The target is a DUF2267 domain-containing protein from the Patescibacteria group.

Target sequence: MMTTEERLRFIVTKVEQSPLPDPEKLKLYTAMREGIKACVMPVLLKNMSKEQLDRLNTHLDEVTPEKFVELVTSALRTPDVYTDMDELLGQVLDSYEKTLQEYHIID

Starting nanobody, numbered sequentially rather than by an antibody scheme: EVQLQESGGGLVQAGGSLRLSCAASGRTFSIFAVGWFRQAPGKEREFVAEIIWSVGRAYYADSVKGRFTISRDNAKNTVYLQMNSLKPEDTAVYYCAAWALYLLDYGYWGQGTQVTVSS

A model of the two together, with the target as the first chain:
């Protein structure tokens, strides 16, 4: 059984090996990156305390990338958060696999 | 976690070349992309180039297209930035960064290496 990381590498490898034009490959890589980014925010918000959410909302436009990484890293130390994030990423990968099937890149 | 260490910076004359290296260690299996960024004094940090780790597909900022090349050596877990036809405007601290799975953006950063291009 493939891990989520292995699934992502498999998908990326299949897109690269495909006969798609380079602009279409770029579009798919960009979509995958954006989908991965979208997985993290719901899991972070679901698992943040009311106090953490209040601090984030008060300073939303002041959150630096470094601060955001600290929040994500802290959440990943919790096994339930990791499992929830991995499940959502799996759903995103399911959607990408469906797209690749439509392109006849994978079976 | 991922640790990154840059090397290869220095002083070079305009028109010259330098090659920067970024050695990655730790949980490198989680890396999706590695990028180079630069920051000149008094300016915001800006994107230079990135490479998709598993397949080697590269992207460049318009200001460096045709002059800079990003590449990787998977066996060494190392990414390179070959900088040719350097201009004084390329003077900056260059940072290597990694975007790992489960992050919203680039979250692991090296300490930076100074590149100075003299007239």
């Amino acid at each position: 059984m493939m891990t989520t990381e292995e699934r992502l590498r498999f998908i990326v490898t299949k897109v690269e090996q495909s006969p798609l034009p380079d602009p279409e490959k770029l579009k798919l890589y960009t979509a995958m990156r954006e989908g991965i980014k979208a997985c993290v925010m719901p899991v972070l918000l679901k698992n943040m305390s009311k106090e953490q959410l209040d601090r984030l909302n008060t300073h939303l436009d002041e959150v630096t990338p470094e601060k955001f990484v600290e929040l994500v890293t802290s959440a990943l130390r919790t096994p339930d958060v990791y499992t929830d994030m991995d499940e959502l990423l799996g759903q995103v990968l399911d959607s990408y696999e469906k797209t690749l099937q439509e392109y006849h890149i994978i079976d | 976690e991922v640790q990154l260490q840059e090397s290869g910076g220095g002083l070079v004359q305009a028109g010259g070349s330098l090659r920067l290296s970024c050695a990655a260690s730790g949980r490198t299996f989680s890396i999706f992309a590695v990028g180079w960024f630069r920051q000149a004094p008094g300016k915001e940090r800006e994107f230079v180039a990135e490479i998709i780790w598993s397949v080697g597909r590269a992207y460049y900022a318009d200001s460096v297209k045709g002059r800079f090349t990003i590449s990787r050596d998977n066996a060494k877990n190392t990414v390179y930035l070959q900088m040719n036809s350097l201009k004084p405007e390329d003077t900056a601290v260059y940072y290597c960064a990694a975007w790992a799975l489960y992050l919203l953006d680039y979250g692991y950063w090296g300490q930076g290496t100074q590149v100075t291009v003299s007239s």

Every structure and every effect on binding described here was computed, not measured.

Trial 1 combined p.Ser54Gln in CDR2 with p.Tyr102Phe and p.Leu104Tyr in CDR3, and was predicted to be damaging. Binder Ser54 had only brushed the target, but Tyr102 had nestled among target Leu76, Tyr82, Met85 and Leu89, hydrogen-bonding to Asp86, and Leu104 had met target Lys37, Val40 and Phe68. The variant could not be placed reliably. Phenylalanine lacks tyrosine's hydroxyl, so the Asp86 bond was one possible casualty.

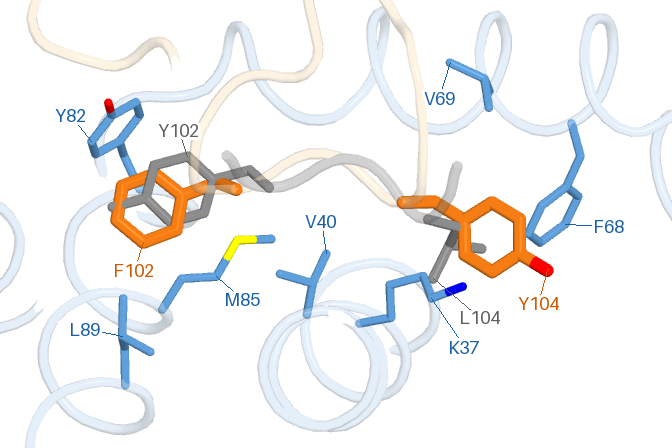
Substitutions p.Tyr102Phe and p.Leu104Tyr near target Val40, Phe68 and Tyr82, with old side chains gray, new ones orange and target residues blue. Only one of the repeated predictions is pictured each time, with dashes for its possible hydrogen bonds; some don't hold up in repeat predictions, and the text doesn't count them.

In trial 2, p.Arg57Trp and p.Tyr59Leu in CDR2, together with p.Tyr102Val, made the modelled interaction much weaker. Binder Arg57 had formed salt bridges with target Glu16 and Asp22, and Tyr59 had rested on target Leu26. No dependable pose emerged, perhaps because tryptophan carries no charge and valine is too short to replace tyrosine.

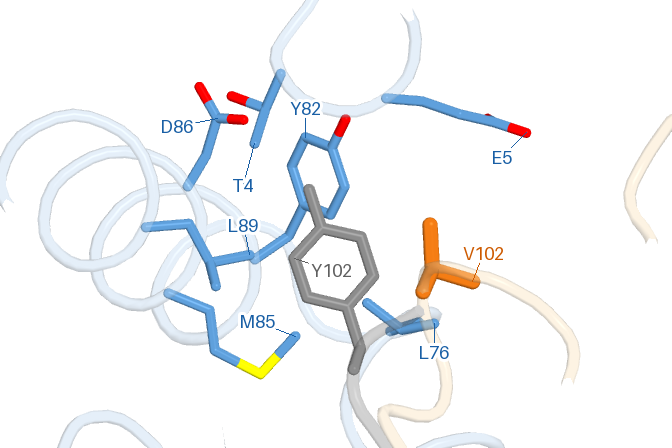
Substitution p.Tyr102Val with target Leu76, Tyr82, Met85 and Asp86.

Trial 3 brought p.Phe29Tyr in CDR1, p.Ile52Gln in CDR2 and p.Asp105Trp in CDR3, and the modelled interaction got weaker. Binder Phe29 had leaned on target Arg9, with a backbone hydrogen bond, while Ile52 and Asp105 had made little steady contact. With the new pose uncertain, the cause remained unclear.

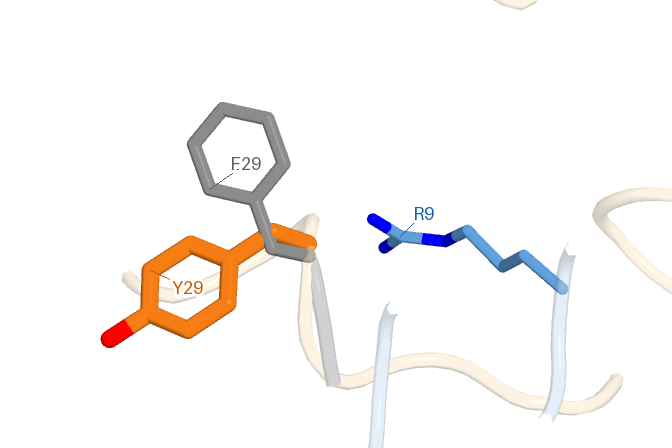
Substitution p.Phe29Tyr beside target Arg9, overlaid on the earlier pose.

Trial 4, with p.Phe29Ser and the CDR3 substitutions p.Leu101Ile and p.Leu103Ile, was predicted to be tolerated, roughly matching the running best without replacing it. Binder Ser29 only grazed target Glu5 and Arg9, and Ile103 had a looser hold than leucine on target Val69 and Val72. Binder Ile101 kept target Glu5 and traded Ile36 for Leu8 and Leu89, so small gains and losses may have cancelled.

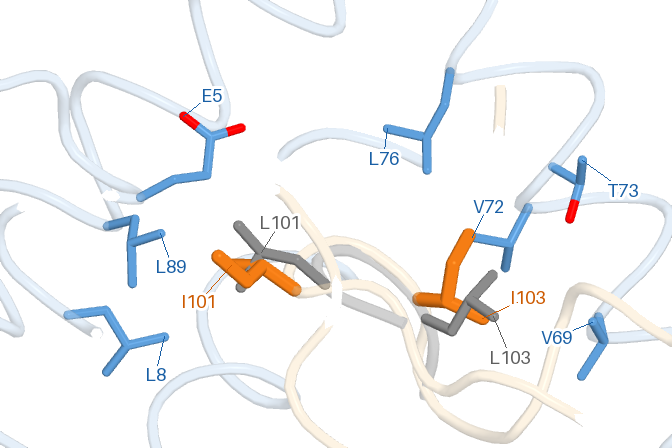
Substitutions p.Leu101Ile and p.Leu103Ile with target Leu8, Val69, Val72 and Leu89.

For trial 5, p.Phe32Thr in CDR1, p.Leu101Tyr and p.Tyr102Met, the modelled interaction was weaker. The binder gave up the ring that had covered target Leu8 and the tyrosine bonded to target Asp86, while position 101 grew bulkier. Any of these could explain why no convincing arrangement was found.

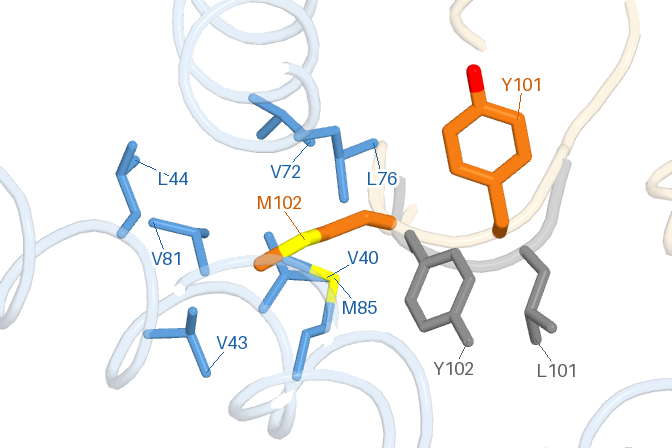
Substitutions p.Tyr102Met and p.Leu101Tyr, superposed on the earlier pose, with target Val40, Leu76 and Met85.

Trial 6 tested p.Leu104Lys alone, which was predicted to be severely damaging. The leucine had lain against target Val40, Phe68 and Lys37. The lysine's position was unresolved, but a positive charge on a greasy patch, beside another lysine, would probably be costly.

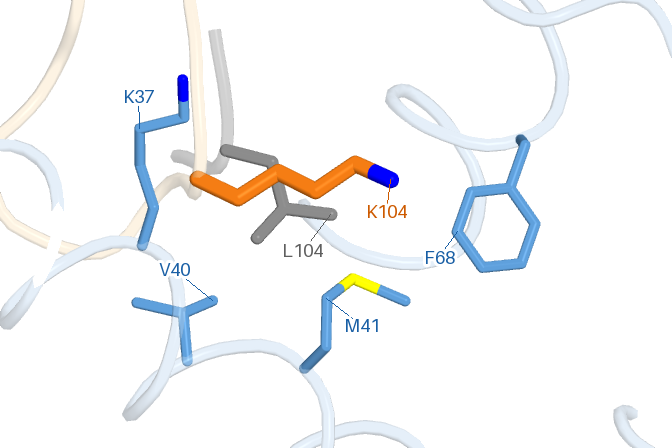
Substitution p.Leu104Lys with target Lys37, Val40 and Phe68.

With p.Phe29Arg, p.Val55Thr in CDR2 and p.Tyr102Glu, trial 7 weakened the modelled interaction. Binder Val55 had touched target Val12, Thr13 and Glu16, and threonine made that spot more polar. No trustworthy pose was obtained, though like charges were plausible culprits: binder Arg29 near target Arg9, and binder Glu102 near target Asp86.

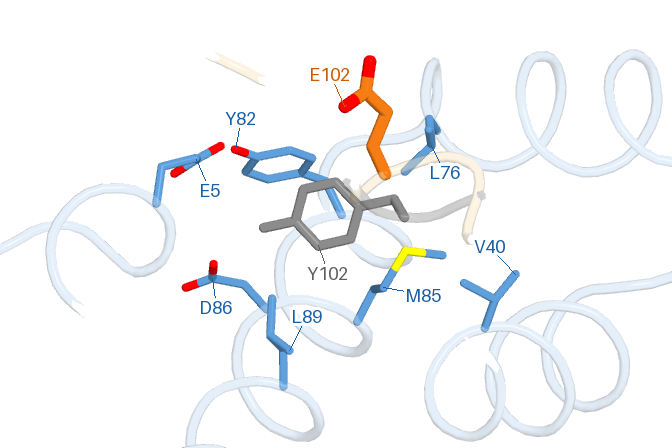
Substitution p.Tyr102Glu, set on the earlier pose, with target Tyr82, Met85 and Asp86.

The single substitution of trial 8, p.Phe29Trp, was predicted to be damaging, and left the binder's placement in doubt. Tyrosine and arginine here had also appeared in poorer variants, whereas serine had appeared in a tolerated one. This suggested limited room beside target Arg9.

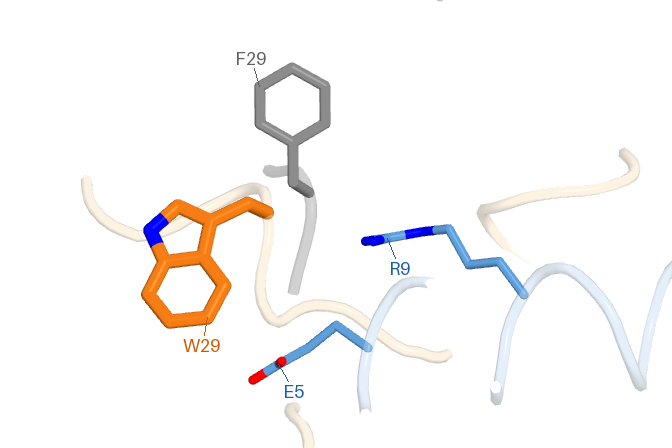
Substitution p.Phe29Trp with target Glu5 and Arg9.

Trial 9 made only p.Phe32Leu, and the modelled interaction got weaker, with no well-defined complex. Leucine is still hydrophobic, so the contact with target Leu8 seemed to need the reach or flat face of phenylalanine.

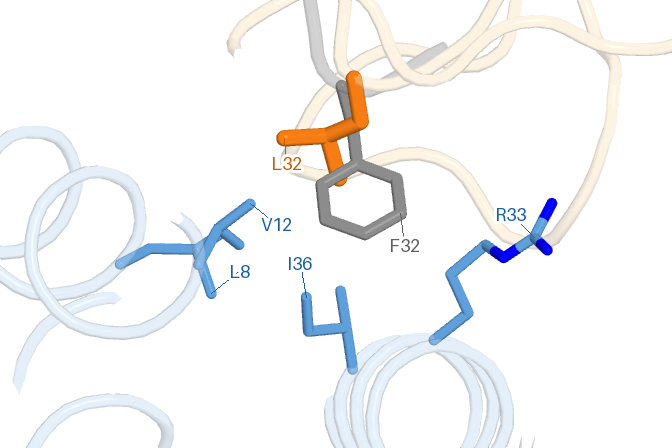
Substitution p.Phe32Leu with target Leu8, Val12 and Arg33.

Trial 10 joined p.Phe29Ser, p.Ser54Ala and p.Leu103Val, and the modelled interaction got much stronger. Binder Ser29 kept the backbone hydrogen bond to target Arg9 and added a hydrogen bond to target Glu5. Binder Ala54 settled against Arg9, while Val103 retained target Val69 but not Val72. Smaller side chains may have allowed closer seating, though serine had brought no net gain in trial 4 and no substitution could be credited alone. This variant became the running best.

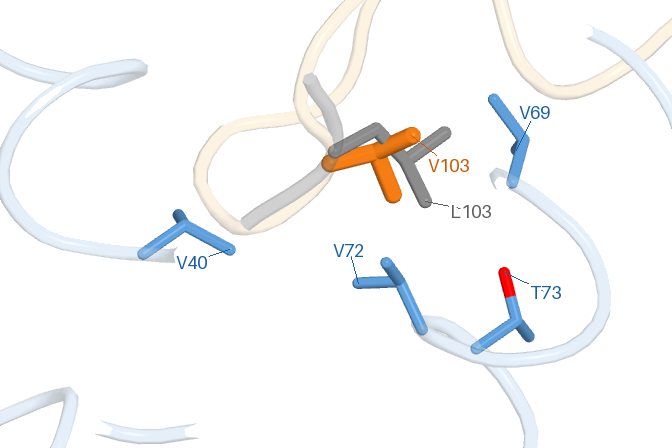
Substitution p.Leu103Val with target Val40, Val69, Val72 and Thr73.

Trial 11 added p.Trp99Glu, p.Leu101Ile and p.Leu104Met, all in CDR3, and was predicted to be advantageous. Binder Trp99 had lain along target Arg33 and Lys37, whereas glutamate formed a salt bridge with Arg33. Binder Ile101 exchanged target Ile36 for Thr4 and Leu8, and Met104 took up Ile36, keeping Lys37 but leaving Val40 and Phe68. Charge pairing and repacking may both have helped, and all three were carried forward.

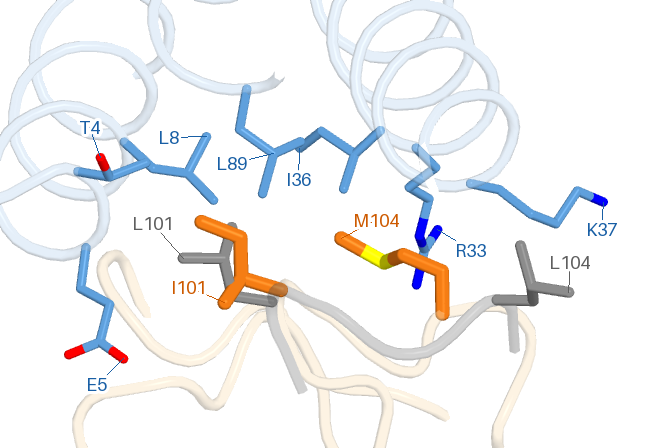
Substitutions p.Leu101Ile and p.Leu104Met with target Leu8, Ile36 and Lys37.

In trial 12, p.Ala100Ser in CDR3 strengthened the modelled interaction. Alanine had made no steady contact and serine merely skimmed target Leu76, so the effect was probably indirect. Binder Ile52 now reached target Tyr29, Tyr102 hydrogen-bonded to target Glu5, and Val103 met target Leu44, although a salt bridge from binder Glu1 to target Arg77 was among the losses. The serine joined the running best.

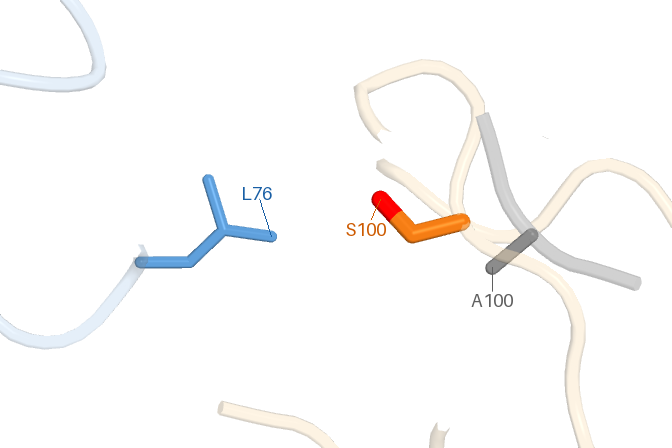
Substitution p.Ala100Ser beside target Leu76.

Trial 13 comprised p.Arg57Glu, p.Val103Ile and, in CDR3, p.Gly107Tyr, and was predicted to be strongly damaging. Binder Glu57 faced target Glu16 and Asp22 with a like charge where arginine had formed salt bridges, the likeliest cause. Binder Ile103 also moved from target Leu44 and Thr73 to Val72 and Leu76, while Tyr107 lay on target Val69.

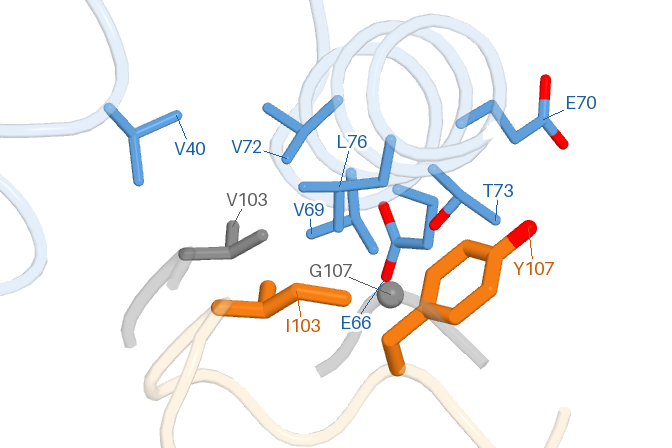
Substitutions p.Val103Ile and p.Gly107Tyr with target Val69, Val72, Thr73 and Leu76.

Under p.Arg27Asp in CDR1, p.Arg57Lys and p.Tyr59Glu, the modelled interaction in trial 14 grew weaker. Binder Lys57 preserved the salt bridges to target Glu16 and Asp22, and Glu59 still touched target Leu26. Suspicion fell more on binder Asp27, which turned a salt bridge with target Glu5 into a like-charge encounter and lost contact with target Tyr82.

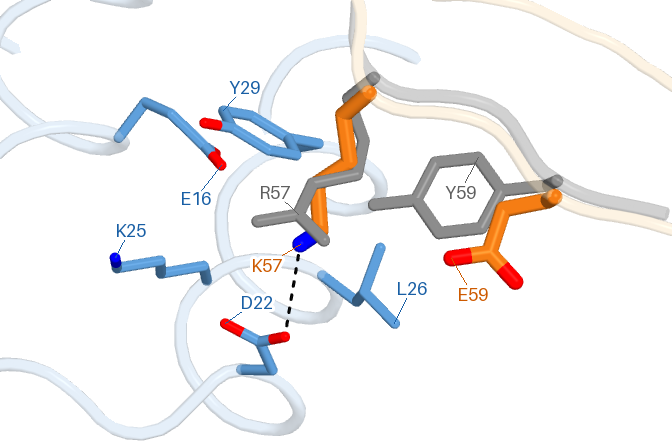
Substitutions p.Arg57Lys and p.Tyr59Glu with target Glu16, Asp22 and Leu26.

Trial 15, combining p.Phe32Tyr, p.Glu50Gln in CDR2 and p.Gly107Asn, was predicted to be damaging. Neutral Gln50 lost the binder's salt bridge from that position to target Arg33, and binder Tyr32 swapped target Val12 for Met32. A new hydrogen bond from binder Asn107 to target Thr73 apparently did not compensate.

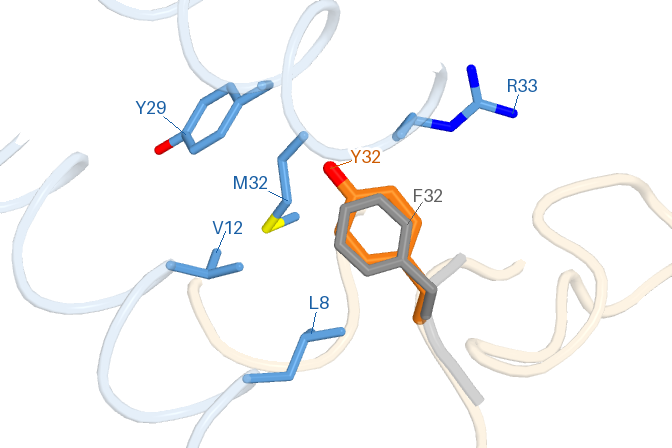
Substitution p.Phe32Tyr with target Leu8, Val12, Met32 and Arg33.

In trial 16, p.Glu99Ala, p.Ser100Leu and p.Val103Phe left the modelled interaction weaker. Binder Ala99 could not form the salt bridge with target Arg33, Leu100 found no steady partner, and Phe103 shifted from target Leu44 and Thr73 to Val40 and Val72. Lost charge pairing and extra bulk were both plausible causes.

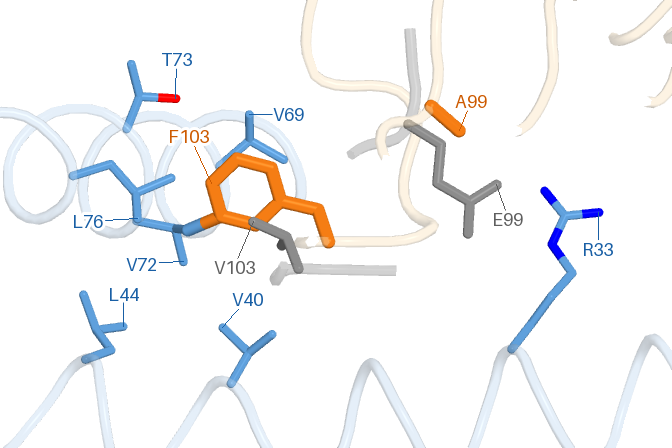
Substitutions p.Val103Phe and p.Glu99Ala with target Arg33, Val40 and Val72.

The best design overall came from trial 12 and carried p.Phe29Ser, p.Ser54Ala, p.Trp99Glu, p.Ala100Ser, p.Leu101Ile, p.Leu103Val and p.Leu104Met. Its modelled interaction was much stronger than that of the starting nanobody, and its interface was predicted with confidence.

Final sequence: EVQLQESGGGLVQAGGSLRLSCAASGRTSSIFAVGWFRQAPGKEREFVAEIIWAVGRAYYADSVKGRFTISRDNAKNTVYLQMNSLKPEDTAVYYCAAESIYVMDYGYWGQGTQVTVSS

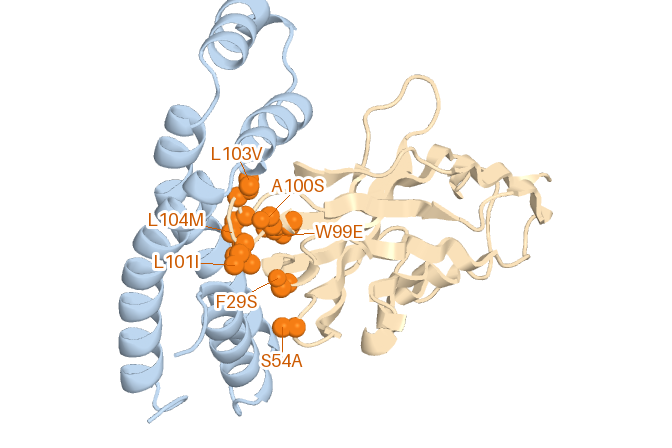
The final complex, with the target pale blue, the binder pale orange and side chains that differ from the start as orange spheres.

The predictions favored complementary charges: acids at binder positions 50 and 99 for target Arg33, a positive residue at 57 for target Glu16 and Asp22, and arginine at 27 for target Glu5. They also favored binder Phe32 against target Leu8 and Val12, and Tyr102 among target Leu76, Tyr82, Met85 and Leu89, bonded to Asp86. Around these, the preferred binder residues were small at 29, 54 and 100, and nonpolar at 101, 103 and 104, with isoleucine, valine and methionine respectively. Many of these preferences rested on combined substitutions. The clearest things to avoid, each tested alone, were lysine at binder position 104, tryptophan at 29 and leucine at 32, while the grouped trials also argued against acids at 27 and 57 and against replacing Tyr102.